Substitutions in an antibody against a MaoC-like domain-containing protein

The target was a MaoC-like domain-containing protein from Rhodobacterales.

Target sequence: MPKKSDLIHWEDIVIPSRFQTPHKQVSGQDIKKFAATFDPQPYHLDRDAAKASLFGGLCASGWHICAIMMRLLSDTMEQGNIQFLGNDEIPRLKWLFPVFEDDKVQAEINFIQKSPPVNAADFGTVEASIQVKNQNEKLVMALTATLMIKAGSSHGVY

Starting antibody Fv, numbered sequentially along each chain: VH: QVQLVQSGAEVKKPGASVKVSCRASGYTDSFSQDSWVRQAPGQGLEWMGWIMPEFPIEDYSQKLQGRVTMTTDTSTNTVYMELRTLQSDDTAVYYCARVDLSGGIFGFLDGVDVWGQGTTVTVSS VL: DVVMTQSPLSLPVTLGQPASISCRSSQSFPYRFGQLELNWFQQGPGQSPRRLIYKLSNRDSGVPDRFSGSGSGTDFTLKISRVEAEDVGVYYCMQAMYSPDTFGGGTKVEIK

In silico complex, binder last:
């Protein structure tokens, strides 16, 4: 468990900062499991239907890729002891290329701007540009996110 | 109908920089990929890099990494390519190209591929 | 970077006859039916390039049906079923499956 003195608060965030995550393999079993629960389209559930579709093969729901990205982001915040409180907003998101079964995905997280706490809030925000790439470094998803980061206890003036 | 109009020809000495502009007219769109491609005299096409201003995201050829920068001015719908530390082998026609990404889902539907007229850059002592 | 090797470098053709241009990659492209990012461009004399074929086999808007693309693995082909005078120029393949995008060296098509 991180010590309180090692915690990274909003004011400690350096702009720009860049983080790369490990790769996560996306298995056909996981694709089907997610889709059965959350996005039950034939091309996410059945290889023959997927082969006949515009996708041409079993591929993950775009929302599944968002969930994987969120896990990779969360792990990055934890490893950096960054006091992440959640996403405020995702102003832009584009799915650019399918993630087929057994593809691997990796995120690159870029902190591009930060804004101080407003009113009585005990957090500030960070604007992040996030790229998700496959094993060939092909961009599969891109987004901008507004991250809420806890402000330090001595920082209440913003 | 989208058209890309590039700035005029340039003559430069070795060691100088060049900044080529590419202005889009007759269009409005929230997502695009803007690429730069060059062609030395009598040679083939060489990809230099692309930019997606909306995020932003950039990717540059490794050969040119550190010497090339791509920027945008959204108020004038203009993309810029700056190449620094010019050498004689940078003499080429420089093209901008645009793909509209707004109509695609998972990249199935490529938008219109539009090219500028090219900008000749000559590097000589 | 992925190297794209085109052959032949020069292709003299007779009007009305078929033509075929080969493109070979230094790395295999996994088969992704409908999603293989292999493109073909045409550049007429003194002209900017234009895209003819995207994603292996899809013709761009306004491209005549005498043009077709195919291939898999490392080997790709652009075919012109009946060459017309307007088809002269240089043809380039381009891959976007691996970063960075790379072009082939070009094939010059000219009328005998």
């Amino acid at each position: 468990m991180p010590k309180k003195s090692d915690l990274i608060h909003w004011e400690d965030i350096v702009i720009p900062s860049r983080f790369q995550t490990p790769h996560k393999q996306v298995s056909g079993q996981d694709i089907k499991k997610f889709a059965a629960t959350f996005d039950p389209q034939p091309y996410h559930l059945d290889r023959d239907a997927a082969k006949a579709s515009l996708f041409g093969g079993l591929c993950a729901s775009g929302w599944h890729i968002c969930a994987i990205m969120m896990r990779l982001l969360s792990d990055t915040m934890e490893q950096g002891n960054i006091q992440f409180l959640g996403n405020d907003e995702i102003p832009r998101l584009k799915w650019l290329f399918p993630v087929f079964e057994d593809d691997k995905v990796q995120a690159e997280i870029n902190f591009i701007q930060k804004s101080p706490p407003v009113n009585a809030a005990d957090f500030g925000t960070v604007e992040a540009s996030i790229q998700v790439k496959n094993q060939n470094e092909k961009l599969v998803m891109a987004l901008t996110a507004t991250l809420m980061i806890k402000a330090g206890s001595s920082h209440g003036v913003y | 109908q989208v058209q890309l109009v590039q700035s005029g020809a340039e003559v430069k000495k070795p060691g100088a920089s060049v900044k080529v502009s590419c202005r889009a007219s007759g269009y409005t769109d929230s997502f695009s990929q803007d690429s730069w491609v060059r062609q030395a005299p009598g040679q083939g096409l060489e990809w230099m890099g692309w930019i997606m201003p909306e995020f932003p995201i950039e990717d540059y050829s490794q050969k040119l990494q550190g010497r090339v920068t791509m920027t945008t001015d959204t108020s004038t719908n203009t993309v810029y390519m700056e190449l620094r530390t010019l050498q004689s082998d940078d003499t080429a026609v420089y093209y901008c190209a645009r793909v509209d990404l707004s109509g695609g889902i998972f990249g199935f539907l490529d938008g219109v591929d539009v090219w500028g007229q090219g900008t000749t850059v000559t590097v000589s002592s | 970077d992925v190297v794209m090797t085109q052959s032949p470098l020069s292709l003299p053709v007779t009007l009305g006859q078929p033509a075929s241009i080969s493109c070979r990659s230094s790395q295999s492209f996994p088969y992704r039916f409908g999603q293989l990012e292999l493109n073909w461009f045409q550049q007429g004399p003194g002209q900017s390039p234009r895209r003819l074929i995207y994603k292996l086999s899809n013709r761009d808007s306004g491209v005549p049906d005498r043009f077709s693309g195919s291939g898999s693995g490392t080997d790709f082909t652009l075919k012109i079923s009946r060459v017309e005078a307007e088809d002269v120029g240089v043809y380039y393949c381009m891959q976007a499956m691996y970063s960075p995008d790379t072009f082939g060296g070009g094939t010059k098509v000219e009328i005998k």

Binding was never measured, and every structure and outcome described here was computed.

1. For the variant changing heavy-chain phenylalanine 106 to tyrosine, binding was predicted to persist unchanged. This CDR-H3 phenylalanine lay against target Phe55, Gly62, Trp95, Phe97 and Pro98. Tyrosine stayed against target Phe55 and Trp95 and hydrogen-bonded to the backbones of Gly62 and Trp95, but left Phe97 and Pro98. The polar gains may have offset the lost packing. The starting design remained the current lead.

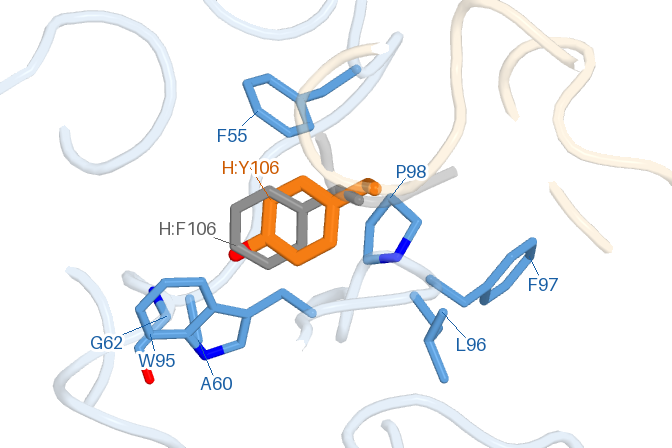
Heavy-chain phenylalanine 106 to tyrosine, with the old side chain in gray, the new one in orange, and target residues including Phe55, Gly62 and Trp95 in blue. Here and below, any dashes link polar atoms that lie close in one sampled model; the text counts only contacts that most of the models share.

2. Carrying heavy-chain phenylalanine 106 to tyrosine and light-chain proline 30 to glutamine, the modelled complex appeared as stable as the current lead. Tyrosine covered target Phe55, Trp95, Phe97 and Pro98, much as phenylalanine had, and added a backbone hydrogen bond with Trp95. Neither residue at light-chain position 30 engaged the target consistently.

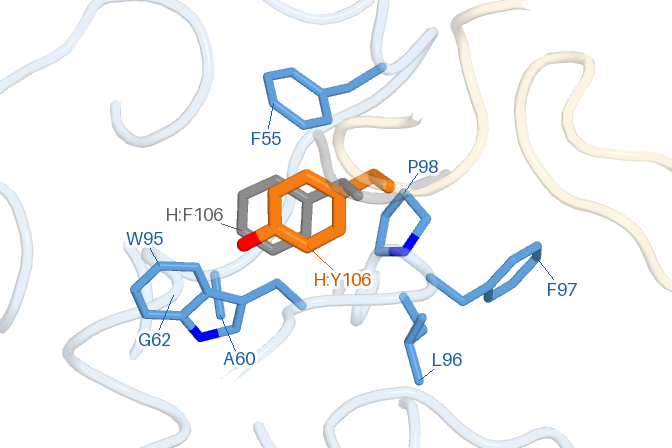
Heavy-chain phenylalanine 106 to tyrosine, with target Phe55, Trp95, Phe97 and Pro98.

3. Heavy-chain glycine 107 to leucine was worth a look, because it did not move predicted binding. Glycine's backbone had hydrogen-bonded with that of target Leu96, whereas leucine found no lasting partner. That bond apparently contributed little, and the added hydrophobic bulk went unused.

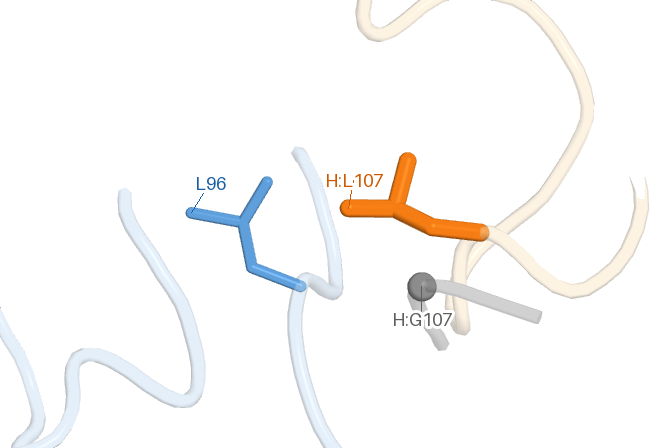
Heavy-chain glycine 107 to leucine, with target Leu96.

4. Versus the current lead, the candidate with heavy-chain phenylalanine 106 to leucine and light-chain arginine 32 to tryptophan was predicted to bind equally well. The smaller leucine retained only target Phe55. Tryptophan settled against target Phe100, replacing an arginine that had merely grazed target Asp103. New light-chain packing may have balanced the heavy-chain loss, though neither substitution was tested alone.

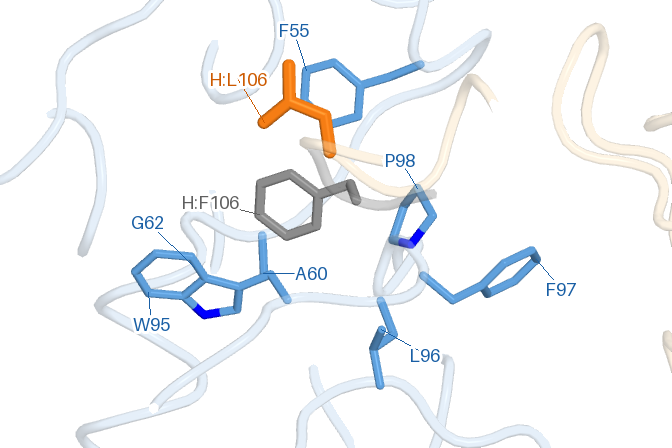
Heavy-chain phenylalanine 106 to leucine, with target Phe55, Trp95 and Phe97.

5. For the variant changing heavy-chain proline 56 to arginine, binding was predicted to improve. This CDR-H2 position kept its backbone hydrogen bond to target Ser129 and now also rested against target Ile112. Next door, heavy-chain Phe55 gained contact with target Leu93 and Lys94, plus a backbone hydrogen bond to Ser129. Arginine formed no salt bridge, so the benefit plausibly came from its long aliphatic stem and from freeing the loop of proline's constraint. This candidate became the current lead.

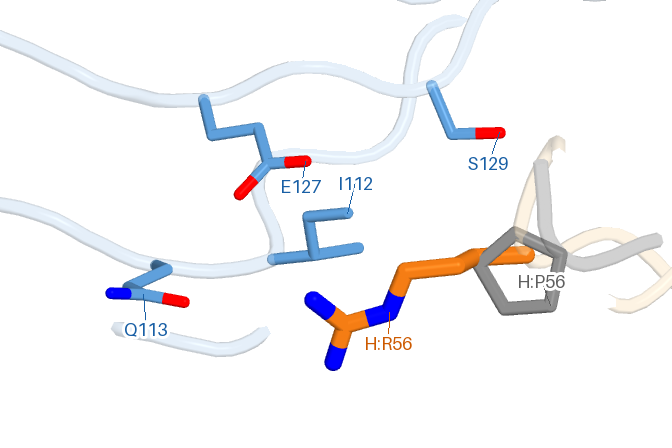
Heavy-chain proline 56 to arginine, with target Ile112, Gln113, Glu127 and Ser129.

6. Carrying heavy-chain phenylalanine 31 to glutamine and light-chain serine 99 to threonine, the computed complex appeared as stable as the current lead. Phenylalanine had leaned on target Arg92, while glutamine only brushed Arg92 and Lys94. Threonine preserved serine's contacts with target Asn136 and Glu137 and added a hydrogen bond to the Glu137 backbone. The effects were perhaps small or offsetting, and neither substitution was kept.

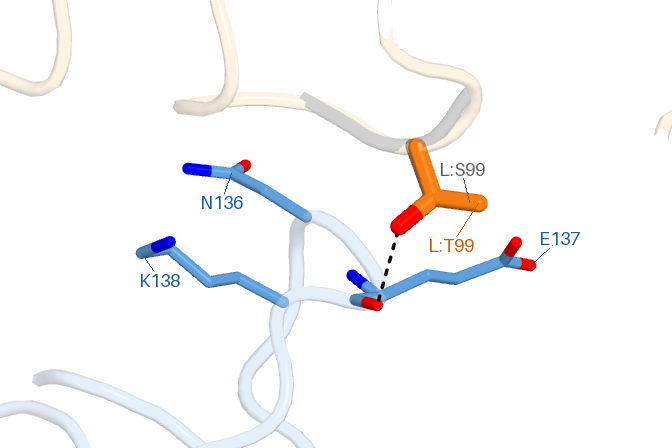
Light-chain serine 99 to threonine, with target Asn136, Glu137 and Lys138.

7. Light-chain arginine 32 to methionine deserved a look, because it impaired predicted binding. In the current lead, this CDR-L1 arginine lay against target Phe100 and formed a salt bridge with target Asp103. Uncharged methionine kept only the packing, so the lost bridge was the likely cost. The earlier tryptophan had replaced an arginine that was not yet making this bridge, which may explain why it was tolerated. Arginine stayed.

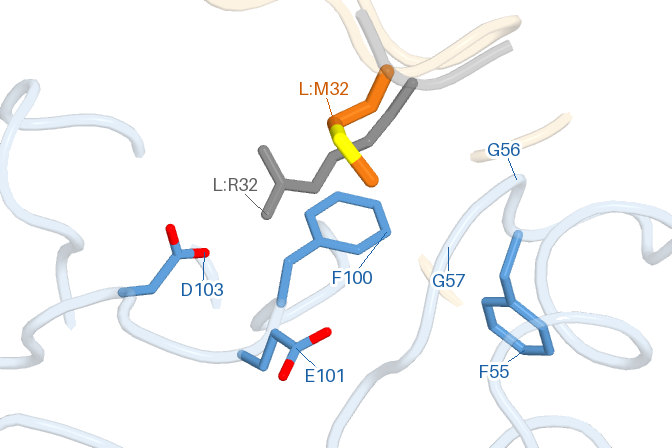
Light-chain arginine 32 to methionine, with target Phe100, Glu101 and Asp103.

8. Versus the current lead, heavy-chain glycine 104 to proline together with heavy-chain phenylalanine 106 to tryptophan bound equally well in the prediction. Proline gave up glycine's backbone hydrogen bond to target Lys94. The larger ring of tryptophan held target Phe55, Trp95 and Pro98 and extended to Gly62, possibly compensating. The pair was set aside.

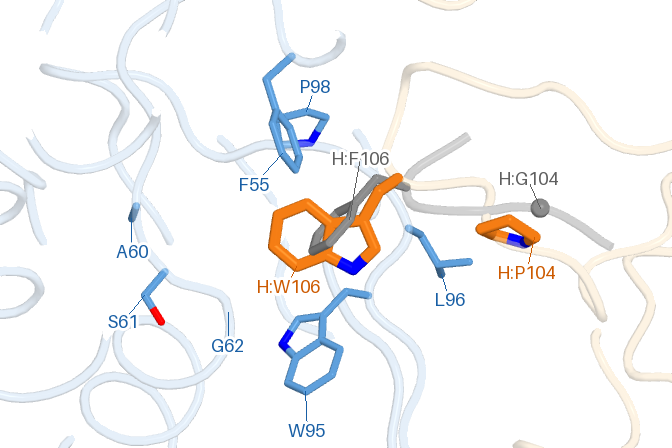
Heavy-chain glycine 104 to proline and phenylalanine 106 to tryptophan, with target Phe55, Gly62, Trp95 and Pro98.

9. For the variant combining heavy-chain phenylalanine 106 to tyrosine with light-chain phenylalanine 33 to tyrosine, binding was expected to stay the same. The heavy-chain tyrosine added contact with target Phe97, and the light-chain tyrosine met target Phe100 where its predecessor had only skimmed a nearby loop. Meanwhile, light-chain Arg32 left target Phe100, and light-chain Glu37 lost its salt bridge with target Lys138. Contacts seemed merely redistributed, and the current lead stood.

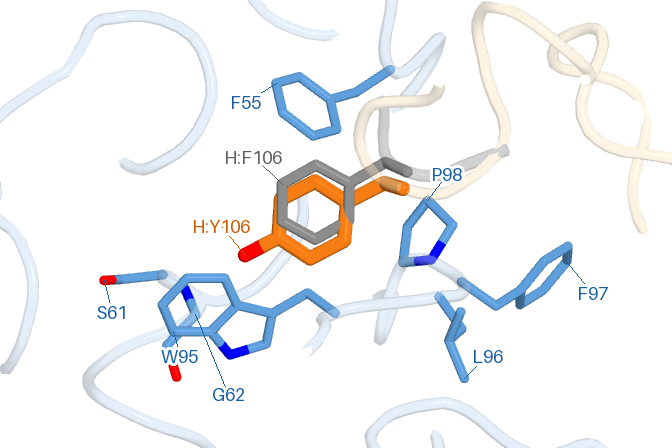
Heavy-chain phenylalanine 106 to tyrosine, with target Phe55, Trp95 and Phe97.

10. Carrying heavy-chain phenylalanine 31 to aspartate and heavy-chain isoleucine 57 to leucine, the modelled complex appeared more stable than the current lead. In CDR-H1, aspartate replaced simple packing against target Arg92 with a salt bridge and also touched target Lys94, placing a negative charge beside a basic strand. In CDR-H2, isoleucine had contacted only target Gln131, whereas leucine, which branches farther from the backbone, spread over Ser129, Ile130, Gln131 and Ala142. Heavy-chain Asp59 also gained a salt bridge with target Lys133, and heavy-chain Leu101 closed against target Lys94. Either substitution or both could have been responsible, and both joined heavy-chain Arg56 in the new current lead.

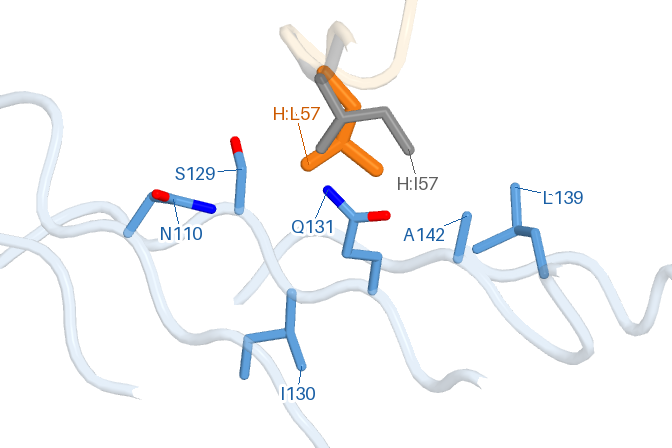
Heavy-chain isoleucine 57 to leucine, with target Ser129, Ile130, Gln131 and Ala142.

11. Heavy-chain phenylalanine 106 to tyrosine merited a look on this background, because it left predicted binding where it was. Tyrosine picked up target Phe97 but dropped the backbone hydrogen bond that phenylalanine now made with target Trp95. The hydroxyl again offered no evident advantage and was not adopted.

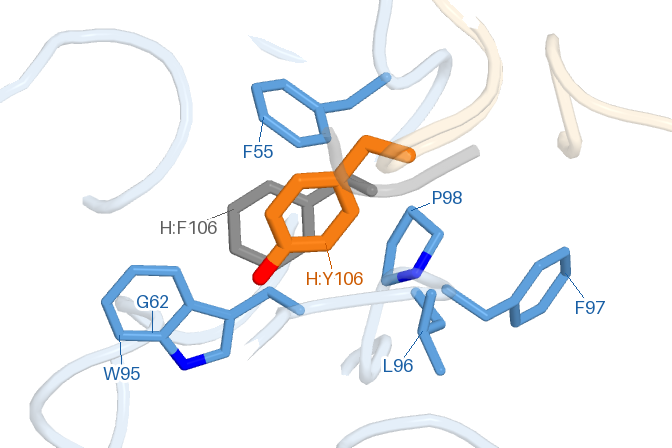
Heavy-chain phenylalanine 106 to tyrosine, with target Trp95, Phe97 and Pro98.

12. Versus the current lead, the candidate with heavy-chain phenylalanine 108 to leucine was computed to bind equally well. Both side chains lay against target Leu54 and Phe55, suggesting that this hydrophobic spot did not require an aromatic ring. The salt bridge from heavy-chain Asp59 to target Lys133 disappeared without evident cost. Phenylalanine was retained.

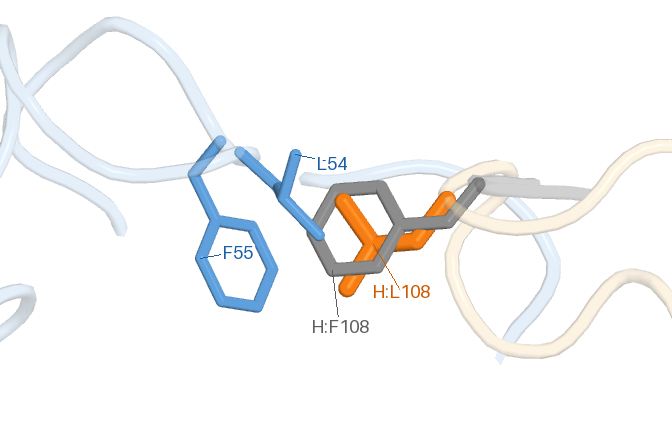
Heavy-chain phenylalanine 108 to leucine, with target Leu54 and Phe55.

13. For the variant changing light-chain tyrosine 31 to leucine, predicted binding persisted unchanged. Neither side chain made a sustained contact with the target, which probably explained the indifference. Heavy-chain Leu57 lost touch with target Ala142 at no apparent penalty, and the current lead stood.

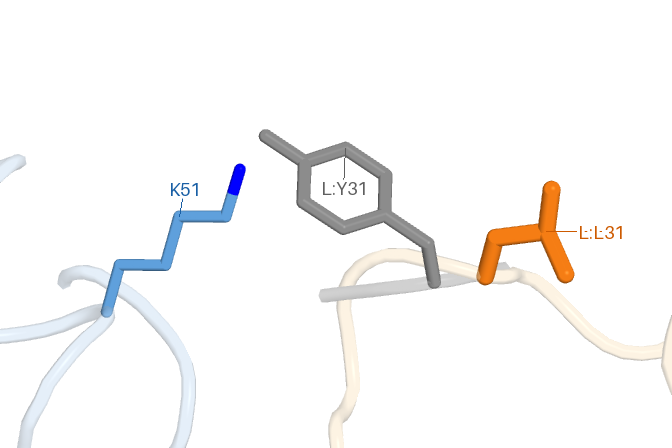
Light-chain tyrosine 31 to leucine, with target Lys51.

14. Carrying both heavy-chain phenylalanine 106 to tyrosine and light-chain tyrosine 31 to leucine, the predicted complex appeared as stable as the current lead. The new tyrosine reached target Phe97 while keeping the backbone bond with Trp95, and leucine remained disengaged. Substitutions that were neutral separately were also neutral together, and neither was carried forward.

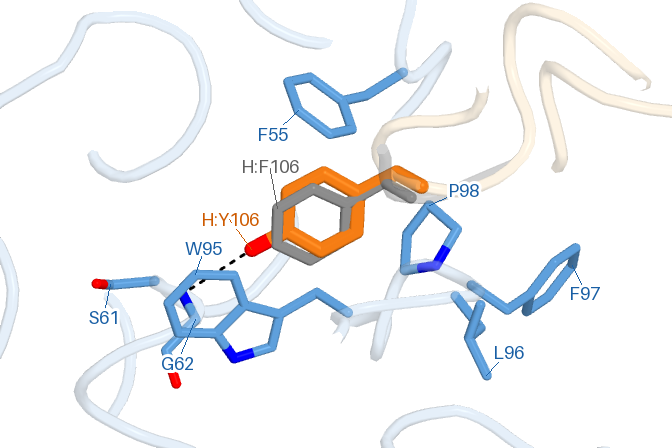
Heavy-chain phenylalanine 106 to tyrosine, with target Phe55, Gly62, Trp95 and Phe97.

15. Heavy-chain aspartate 31 to proline with light-chain methionine 97 to leucine was worth examining, because the pair weakened predicted binding. Proline gave up the salt bridge with target Arg92 and the contact with Lys94. Heavy-chain Leu57 also withdrew from target Ser129 and Ile130. The light-chain leucine met target Phe97 just as methionine had, so proline was the likelier cause, although it was not tested alone. Both were discarded.

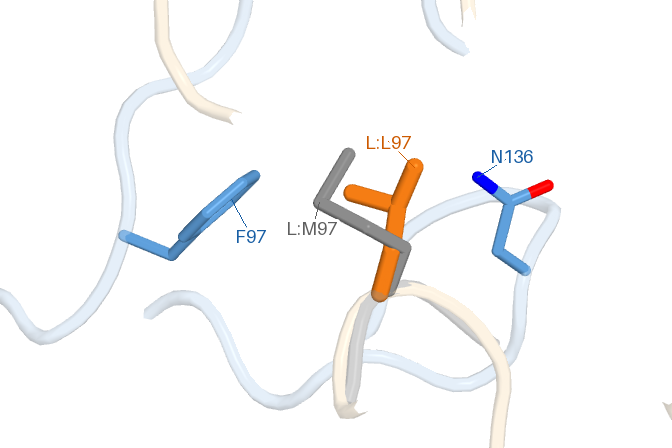
Light-chain methionine 97 to leucine, with target Phe97 and Asn136.

16. Versus the current lead, the candidate with heavy-chain leucine 101 to tryptophan and light-chain glutamine 35 to tryptophan was predicted to bind worse. The heavy-chain tryptophan kept the backbone hydrogen bond to target Lys94 but moved its packing from Lys94 to Leu96. The light-chain tryptophan replaced glancing contacts with broad coverage of target Phe55, Phe97, Pro98 and Phe100. However, heavy-chain Trp50 and Met52 lost target Leu139, and heavy-chain Leu57 lost target Ser129. The added bulk may have pushed CDR-H2 away, and the pair was not kept.

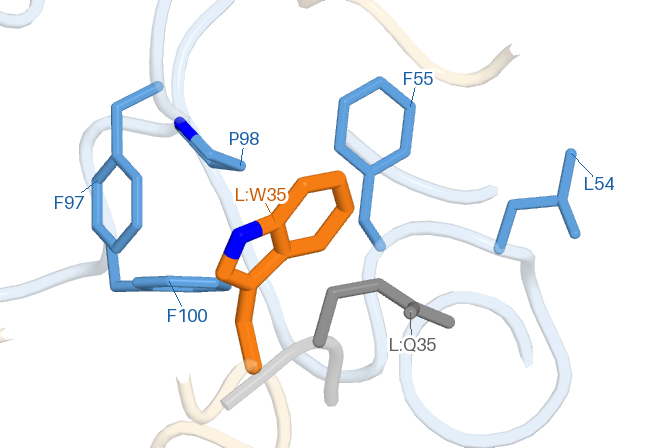
Light-chain glutamine 35 to tryptophan, with target Phe55, Phe97, Pro98 and Phe100.

17. For the variant combining heavy-chain leucine 101 to glutamine with heavy-chain glycine 107 to lysine, binding was predicted to deteriorate. Glutamine lost leucine's packing and backbone hydrogen bond at target Lys94, and lysine lost glycine's faint contact with target Trp95 and Leu96. Heavy-chain Phe106 and Phe108 gained contacts, but CDR-H2 loosened at target Ser129, Ile130 and Leu139. The polar replacements may have shifted how the antibody sat, though their effects could not be separated. Neither was adopted.

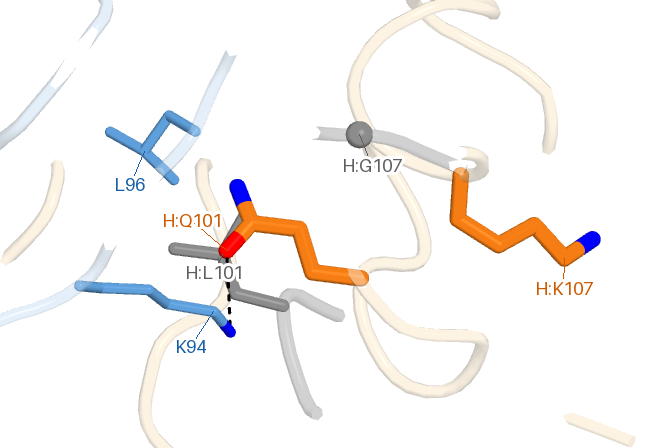
Heavy-chain leucine 101 to glutamine and glycine 107 to lysine, with target Lys94 and Leu96.

The best design overall was candidate 10, which was predicted to bind far better than the starting antibody. Its substitutions were all in the heavy chain: phenylalanine 31 to aspartate, proline 56 to arginine and isoleucine 57 to leucine.

Final sequence: VH: QVQLVQSGAEVKKPGASVKVSCRASGYTDSDSQDSWVRQAPGQGLEWMGWIMPEFRLEDYSQKLQGRVTMTTDTSTNTVYMELRTLQSDDTAVYYCARVDLSGGIFGFLDGVDVWGQGTTVTVSS VL: DVVMTQSPLSLPVTLGQPASISCRSSQSFPYRFGQLELNWFQQGPGQSPRRLIYKLSNRDSGVPDRFSGSGSGTDFTLKISRVEAEDVGVYYCMQAMYSPDTFGGGTKVEIK

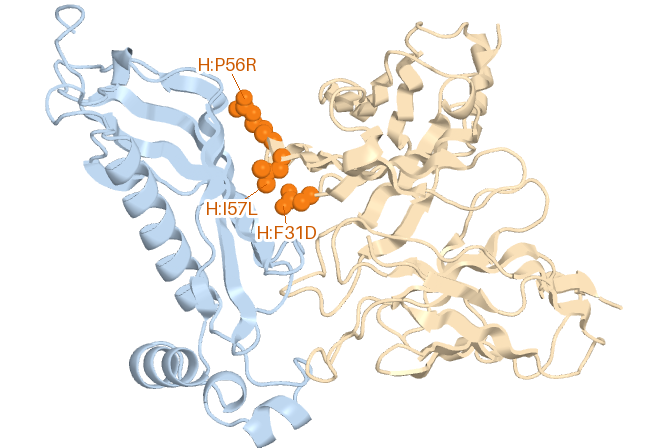
The whole final complex, with the target in pale blue, the antibody in pale orange and the side chains that differ from the start as orange spheres.

The predictions favored a binder that fitted closely along the target's strands. That meant heavy-chain Arg56 reaching target Ile112, aromatic heavy-chain Phe55 lying along target Arg92 to Lys94, and hydrophobic heavy-chain Leu101 against target Lys94. They also favored, as a pair, acidic heavy-chain Asp31 facing target Arg92 and aliphatic heavy-chain Leu57 across target Ser129 to Gln131.

Heavy-chain Phe106 and Phe108 covered the hydrophobic patch around target Phe55, where other aromatic or aliphatic side chains were tolerated without predicted gain. Light-chain Glu37 paired with target Lys138, and CDR-L3 held target Asn136 to Lys138, largely through backbone hydrogen bonds. Arginine was favored over methionine at light-chain position 32, although its salt bridge to target Asp103 was not evident in the final model.

The predictions disfavored the combinations that put proline at heavy-chain position 31 or replaced heavy-chain Leu101 with a bulky or polar residue. Each cost CDR-H2 some of its packing, and new contacts elsewhere, where they formed, did not restore predicted binding.